# Reading a nanobody's interface with a nucleotidyltransferase domain

How does a binder cover greasy side chains without burying the charged ones beside them unpaired? That is the problem at this site on a nucleotidyltransferase domain-containing protein from the TACK group of archaea, where helices, strands and loops form a chemically mixed surface. All structures here, and all verdicts on whether binding rises, falls or holds, come from computation rather than measurement.

Target sequence: MSLEKIKEPYRSLIEKLLDLLLSKLGDKLVSVIVYGSVARGSARKDSDIDLLIIAESLPKSRMMRQKLFLSIEGNLEPLMNDLWDKGFYLDFSPIMLSPEEASKIRPIYLDMVEDSIILYDKNGFFKSRLNGVT

Starting nanobody: QVQLQESGGGLVQPGGSLRLSCAASGSIYYFYRMGWYRQDPGKGRELVALIRGIYRTNYAGSVKGRFTISRDNAKNTVYLEMSSLKPEDTAVYYCNAKPGFYYGPPENFWGQGTQVTVSS

This is the structural model for those sequences.
């Protein structure tokens, strides 16, 4: 249902990414949130897709988190290339946090209170943190 | 704080080639994404090419097959090899870097730009 708030071509691309995150991370996946211009419905053809991903057992190293995300996103490469050929110069802009890291109140959560779209939220983990901001 | 400095711009005839360089003041190994953008006077900045991670590249349709982006982490430098240049490629070219997995508001680093002019 929340995916229906997202316009094409972002919706189909994000849906496939969510499926890949669930497949790769399984029960370790805690939350997936879209924010920024895509969530507001104001994205341009060259807008990034801003994501917050919360998962257990993430590597401590930012470099290893980058490698993990790129390994998951790599399965979307044919679709991404097709969108680029159609003039949609989009890219993912992920933030990946552990549940412990995400439990702290963060300035970026203030930007998400009004305009974010929660795609996945195991046991209301992220929703509870947003309530603590307000 | 990372600073980016472009070089290699200039005047070239149609069909010619140029190599743009973007030198970083610190290690670029940690940047998730680096890229080149360009801007005509009075218009918005347009994406030209991206490189993500080690070797995942994407190109705007107007430059695909003519431009090649690459990175040399040992030299802390990103390159844009431009060939078969057209008058439409005339613009100020900007280097961009984005750190991966940022905890605060997204942060982009931009260079000052280098002029490329393609004319007879």
């Amino acid at each position: 249902m929340s995916l229906e708030k997202i316009k094409e071509p972002y919706r189909s691309l994000i849906e496939k990414l969510l499926d890949l995150l669930l497949s790769k991370l399984g029960d370790k996946l805690v939350s997936v949130i879209v924010y920024g211009s895509v969530a507001r419905g104001s994205a341009r053809k060259d807008s990034d897709i801003d994501l917050l991903i919360i998962a257990e057992s993430l590597p401590k190293s930012r470099m290893m988190r980058q490698k993990l995300f790129l390994s998951i996103e790599g399965n979307l490469e044919p679709l991404m290339n097709d969108l680029w050929d159609k003039g949609f110069y989009l890219d993912f802009s992920p933030i990946m946090l552990s549940p412990e890291e995400a439990s702290k109140i963060r300035p970026i959560y203030l930007d998400m209170v009004e305009d974010s779209i929660i795609l996945y939220d195991k046991n209301g983990f992220f929703k509870s943190r947003l309530n603590g901001v307000t | 704080q990372v600073q980016l400095q472009e070089s290699g711009g200039g005047l070239v005839q149609p069909g010619g080639s140029l190599r743009l360089s973007c030198a970083a003041s610190g290690s670029i190994y940690y940047f998730y994404r680096m890229g080149w953008y360009r801007q005509d006077p009075g218009k918005g900045r347009e994406l030209v090419a991206l490189i993500r991670g080690i070797y995942r590249t994407n190109y705007a349709g107007s430059v695909k097959g003519r431009f090649t982006i690459s990175r040399d982490n040992a030299k802390n430098t990103v390159y844009l090899e431009m060939s078969s240049l057209k008058p439409e490629d005339t613009a100020v070219y900007y280097c961009n870097a984005k750190p991966g997995f940022y905890y605060g508001p997204p942060e982009n680093f931009w260079g000052q730009g280098t002029q490329v002019t393609v004319s007879s």

Residues are numbered sequentially along each chain, without an antibody numbering scheme. Mutations are always in the binder, and each mutant is compared with the parent, the best design up to that point.

## Aromatic side chains of the binding loops

What do G53Y and F101Y do together? Gly53, in CDR2, grazes target Leu70, while Phe101, in CDR3, rests against target Arg65, Gln66, Phe69, Pro94 and Met96.

Prediction: Affinity is lower. Tyr53 reaches target Lys67 and Leu70, but Tyr101 touches only Arg65 and Ile95. Its hydroxyl may fit the old niche poorly, though either mutation could be responsible.

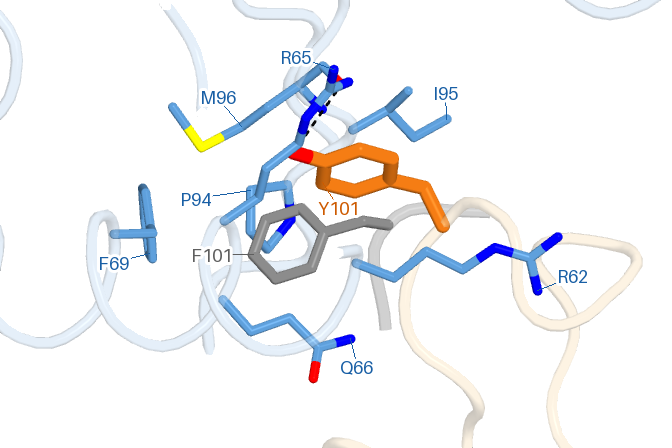
F101Y among target Arg65, Phe69, Pro94, Ile95 and Met96, with the old side chain gray, the new one orange and target residues blue. In every panel, a dashed line is a polar contact in that particular model; only those that persist from model to model count as bonds in the text.

What if Y32R is paired with F101W? Tyr32, in CDR1, shares target Gln66, Phe69 and Pro94 with the binder's Phe101. It also covers target Leu70 and makes a backbone hydrogen bond to Gln66.

Prediction: The pair is damaging, and no reliable bound structure emerges. Added charge and bulk may disturb this largely nonpolar patch, but their effects cannot be separated.

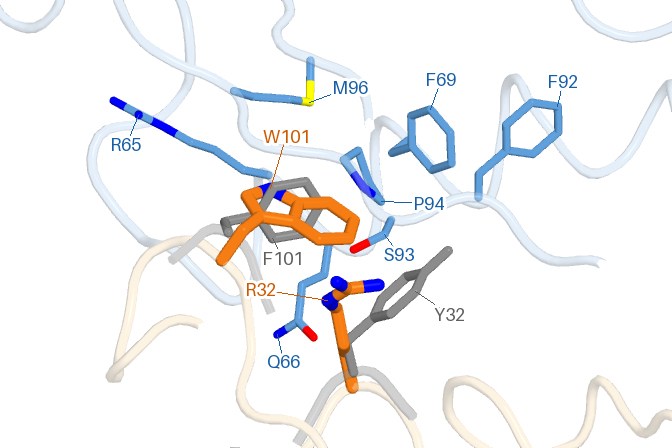
F101W and Y32R laid onto the parent's pose, near target Gln66, Phe69, Pro94 and Met96.

How does Y102W fare? Tyr102, in CDR3, only brushes target Ile95.

Prediction: It is tolerated, and the parent stays. Trp102 lies against target Arg62, so there seems to be room for a larger ring but little reward.

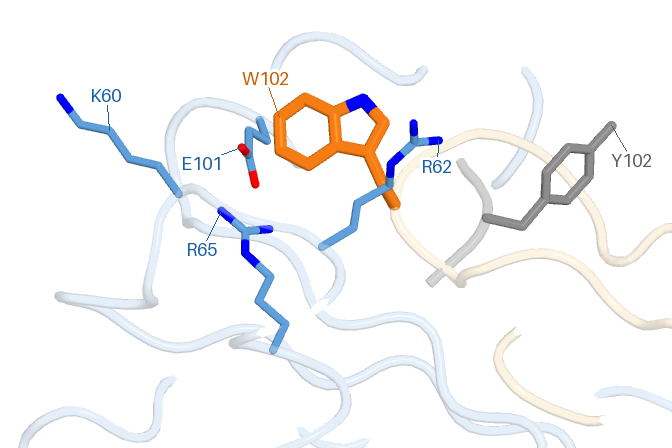
Y102W near target Lys60, Arg62, Arg65 and Glu101.

## CDR1 and CDR2 along the target's helices

What follows from N58I? Asn58, in CDR2, hydrogen-bonds to target Asn81 and leans on Trp84.

Prediction: Affinity falls, and the binding pose is uncertain. Isoleucine cannot replace the amide's hydrogen bond, a plausible cause.

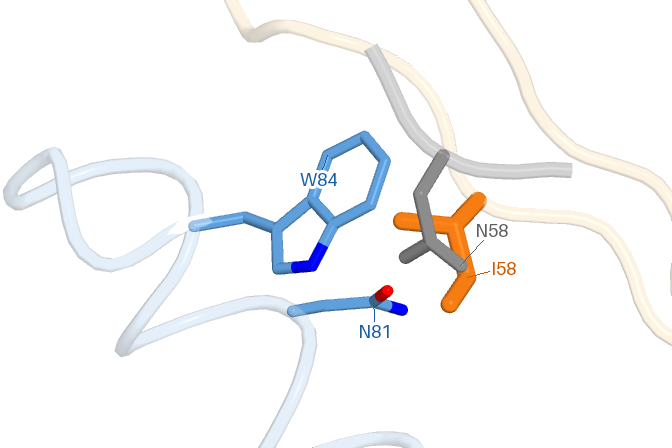
N58I beside target Asn81 and Trp84.

What is the effect of Y29S? Tyr29, in CDR1, lies against target Met63.

Prediction: The mutation is advantageous, and this mutant becomes the parent. Ser29 makes no lasting contact, but the binder's Tyr30 now meets target Gln66 and its Arg52 meets target Leu70. Removing the ring may let the loops settle differently.

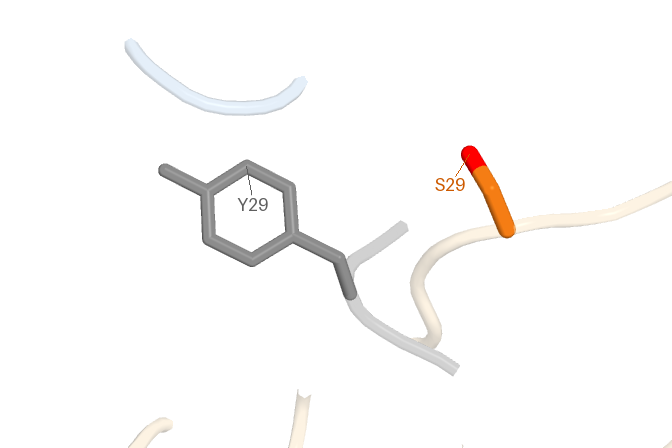
Y29S, with the old binder laid onto the new pose and no target residue close enough to draw.

What does Y32L do? The Tyr32 ring spans target Gln66, Phe69, Leu70 and Pro94.

Prediction: Affinity is much lower. Leu32 holds only target Leu70, which the binder's Arg52 no longer touches. Hydrophobicity alone appears insufficient without tyrosine's reach and flat face.

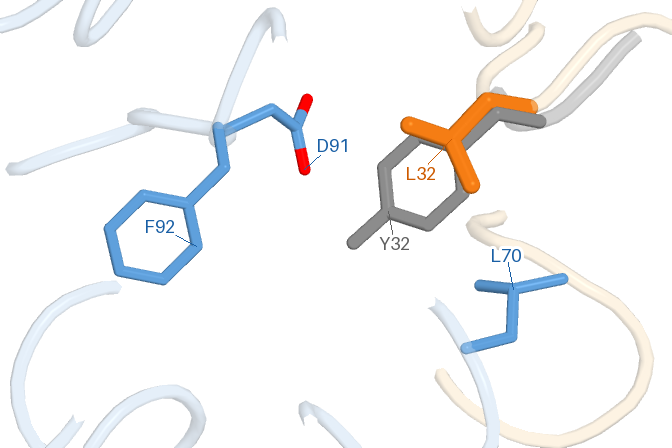
Y32L, with the old binder laid onto the new pose, near target Leu70, Asp91 and Phe92.

And L50F? Leu50, in CDR2, sits against target Trp84 and Asp91.

Prediction: This is severely damaging. Phe50 keeps both partners, yet the binder's Tyr30, Arg52 and Tyr103 lose their packing on target Gln66, Leu70 and Leu97, respectively. The larger side chain may prop the interface apart.

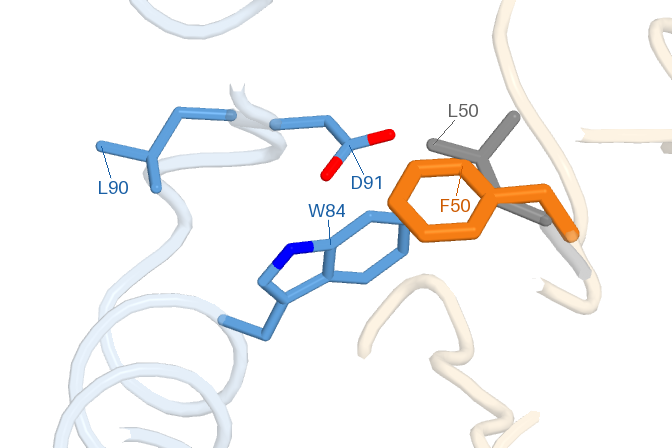
L50F against target Trp84, Leu90 and Asp91.

Does F31L change anything? Phe31, in CDR1, just skims target Gln66.

Prediction: Affinity is essentially unchanged, and the parent is kept. Leu31 is equally peripheral. The binder's Tyr103 moves from target Leu97 to Ile95 and Pro107, while Tyr30 and Arg52 lose the same packing as in L50F. Those losses alone therefore seem not to decide an outcome.

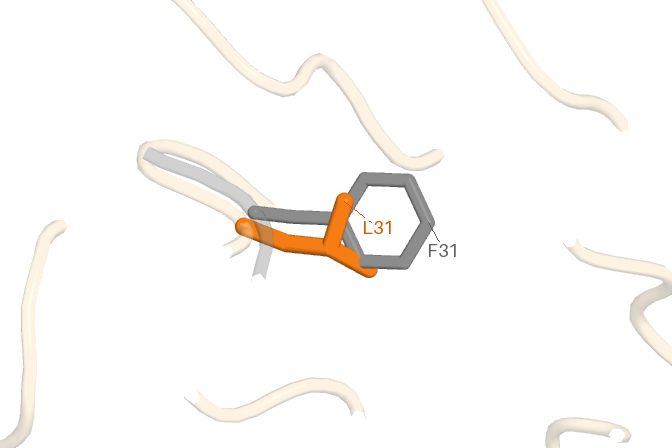
F31L, with no target residue close enough to draw.

What happens with I54N and R56V in CDR2? Ile54 has no stable partner, while Arg56 forms a salt bridge with target Glu77.

Prediction: Affinity drops sharply. Neither new residue engages the target, and the binder's Tyr32 and Arg52 slip off target Pro94 and Leu70. The lost charge pairing is a likely contributor, although R56V is not tested alone.

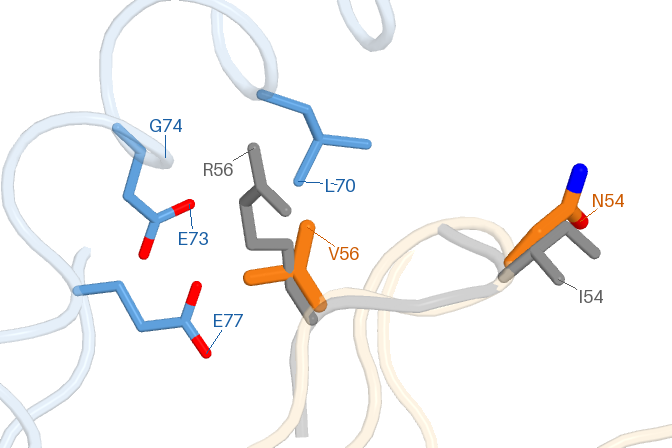
R56V and I54N near target Leu70, Glu73, Gly74 and Glu77.

How do Y32H and N58V combine? Tyr32 covers the patch around target Phe69 and Pro94, and Asn58 contacts target Asn81 and Trp84.

Prediction: They are highly damaging, leaving no dependable pose. Histidine is smaller than tyrosine and valine cannot hydrogen-bond through its side chain, so either could contribute.

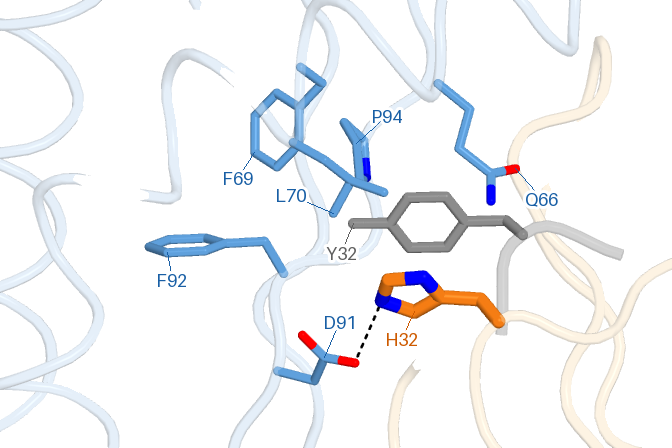
Y32H near target Gln66, Phe69, Leu70 and Pro94.

What about Y32H alone? It again replaces the ring lying on target Gln66, Phe69, Leu70 and Pro94.

Prediction: Affinity is far lower, so this mutation could explain the preceding result by itself. His32 only grazes target Gln66, Leu70 and Asp91. A small polar ring apparently cannot fill tyrosine's place.

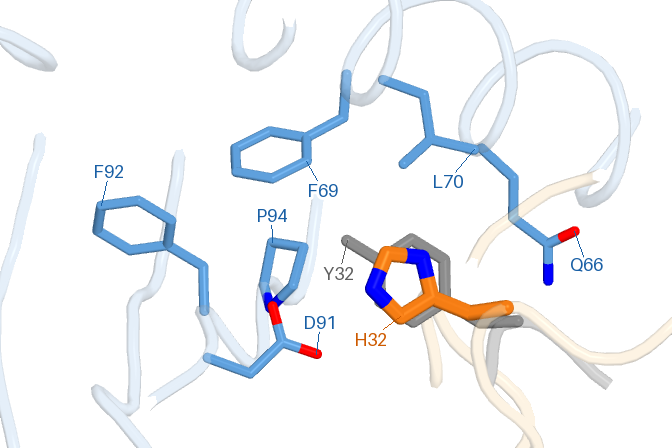
Y32H among target Gln66, Phe69, Leu70, Asp91 and Pro94.

## CDR3 and CDR2 across the strands and helices

What does Y103P bring? Tyr103, in CDR3, touches target Leu97, Glu101 and Arg106.

Prediction: Affinity is higher, and the mutant takes over as parent. Pro103 nestles against target Ile95, Leu97 and Ile108. New hydrogen bonds involving backbone atoms link the binder's Tyr30, Phe101 and Tyr102 to target Gln66, Met96 and Lys60, respectively. Proline probably suits the aliphatic surface and may also stiffen the loop.

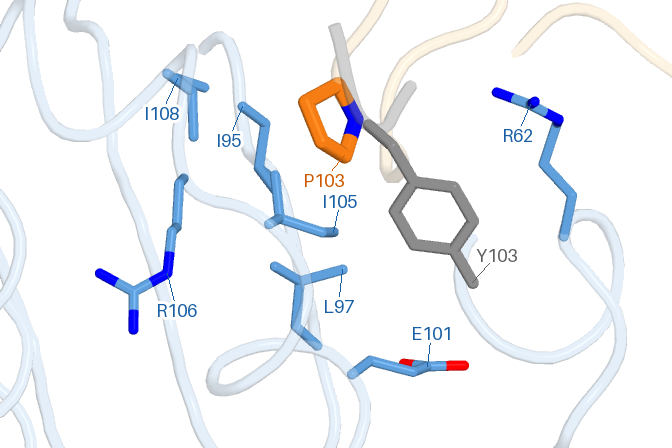
Y103P near target Ile95, Leu97, Glu101, Arg106 and Ile108.

Where does N58R lead? Asn58 still hydrogen-bonds to target Asn81 beside Trp84.

Prediction: The mutation is damaging. Arg58 gains a salt bridge with target Glu77 and packs against Met80 and Trp84, but gives up the bond to Asn81. As with isoleucine, that short polar link seems hard to replace.

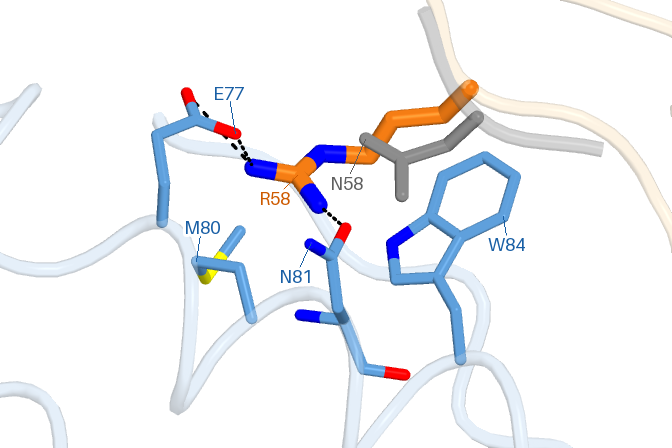
N58R among target Glu77, Met80, Asn81 and Trp84.

What is the result of G100A? The backbone of Gly100, in CDR3, hydrogen-bonds to target Arg62.

Prediction: Affinity falls steeply. Ala100 touches target Gln66, but the hydrogen bonds that arrived with Pro103 disappear. The loop may need a backbone shape or a close approach that only glycine allows.

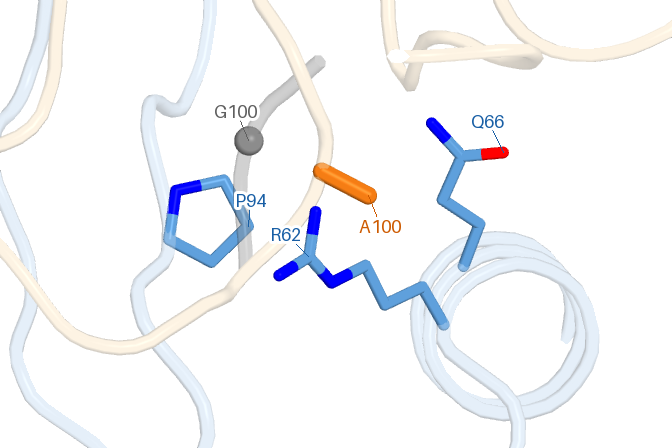
G100A near target Arg62, Gln66 and Pro94.

How does G53L fare alongside F101G? Gly53 scarcely reaches target Leu70. Phe101 contacts target Arg65, Gln66, Phe69, Pro94 and Met96, with backbone-to-backbone hydrogen bonds to the last two.

Prediction: The pair is advantageous and gives the new parent. Leu53 rests on target Lys67, while Gly101 makes only glancing contacts. The binder's Arg52 and Ile54 close onto target Leu70, and its Tyr30 bonds to the backbone of target Met63, although binder Tyr32 leaves target Phe69. A better fit along the helix may outweigh the lost ring, but neither mutation can be credited alone.

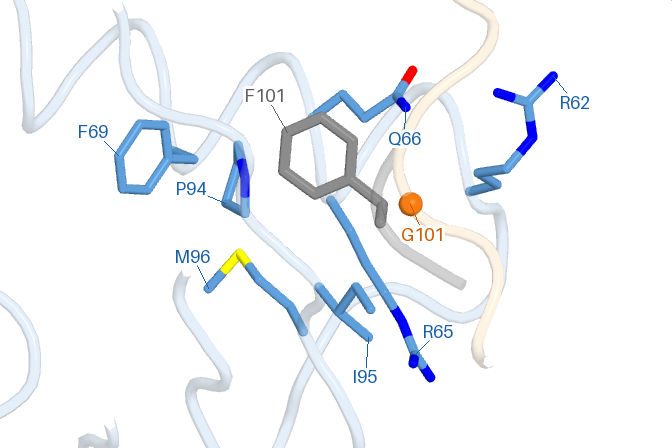
F101G near target Arg62, Gln66, Phe69, Pro94 and Met96.

What comes of G101K? Gly101 lightly touches target Arg62, Gln66, Pro94 and Ile95.

Prediction: Affinity is lower. Lys101 hydrogen-bonds to target Tyr35, forms a salt bridge with Asp50 and packs on Ile95. However, the binder's Lys98 and Gly100 lose hydrogen bonds to target Ser93 and Gln66. Reaching the new partners may pull CDR3 out of place.

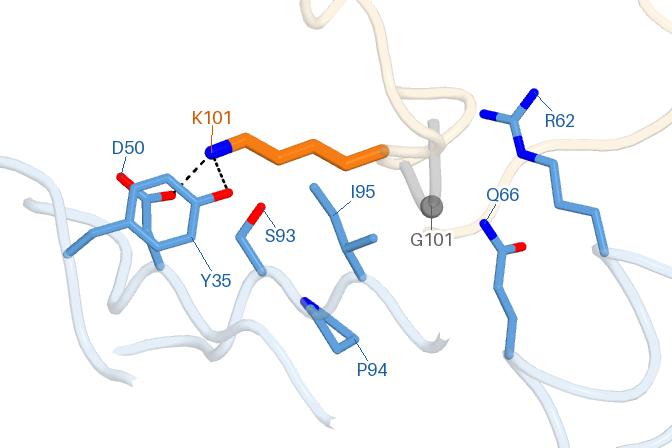
G101K among target Tyr35, Asp50, Ser93 and Ile95.

What do R56L and Y59A do in CDR2? Arg56 forms a salt bridge with target Glu73, hydrogen-bonds to the Leu70 backbone and lies along Glu77. Tyr59 is at the fringe of target Trp84.

Prediction: The combination is severely damaging. Leu56 retains only packing on target Leu70, and Ala59 remains marginal. The binder's Arg52 picks up target Glu73 and Glu77, while its Tyr30 and Tyr32 lose target Met63 and Pro94. Losing Arg56 is again the likely cause, though Y59A may share the blame.

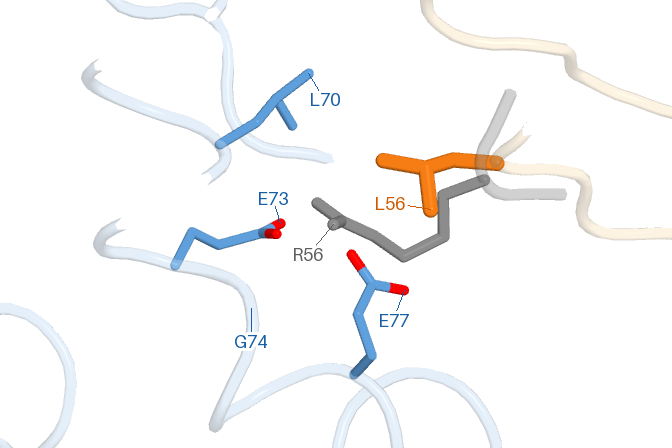
R56L near target Leu70, Glu73, Gly74 and Glu77.

## The whole interface

The best design carries Y29S, G53L, F101G and Y103P. Its predicted affinity is far higher than the starting nanobody's, and its interface is modelled with confidence.

Final sequence: QVQLQESGGGLVQPGGSLRLSCAASGSISYFYRMGWYRQDPGKGRELVALIRLIYRTNYAGSVKGRFTISRDNAKNTVYLEMSSLKPEDTAVYYCNAKPGGYPGPPENFWGQGTQVTVSS

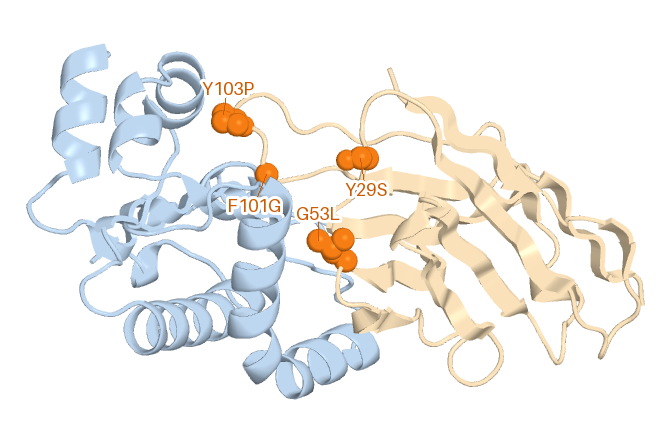
The final complex, with the target pale blue, the binder pale orange and side chains that differ from the start shown as orange spheres.

What does this target want from a binder? The predictions favor tyrosine at binder position 32, over target Gln66, Leu70 and Pro94. Beside target Trp84, they favor leucine at 50 and asparagine at 58, the latter bonded to target Asn81. Arginine at 56 appears to suit target Glu73 and Glu77, though that evidence comes from paired mutations. The binder's Arg33, Arg52, Lys64 and Lys98 meet target Asp48, Asp85 and Asp91 in the model, but none is tested by mutation.

In CDR3, the predictions favor glycine at 100, whose backbone bonds to target Arg62 and Gln66, and proline at 103, which ends up against target Ile105. Serine at 29 is preferred to tyrosine, and leucine at 53 with glycine at 101 is favored as a pair. Positions 31 and 102 each tolerate the substitution tried.

The predictions argue against shrinking the ring at 32, adding bulk at 50 or 100, and putting aliphatic side chains at 56 or 58. They also disfavor chasing a new salt bridge from 58 or 101 at the cost of existing hydrogen bonds.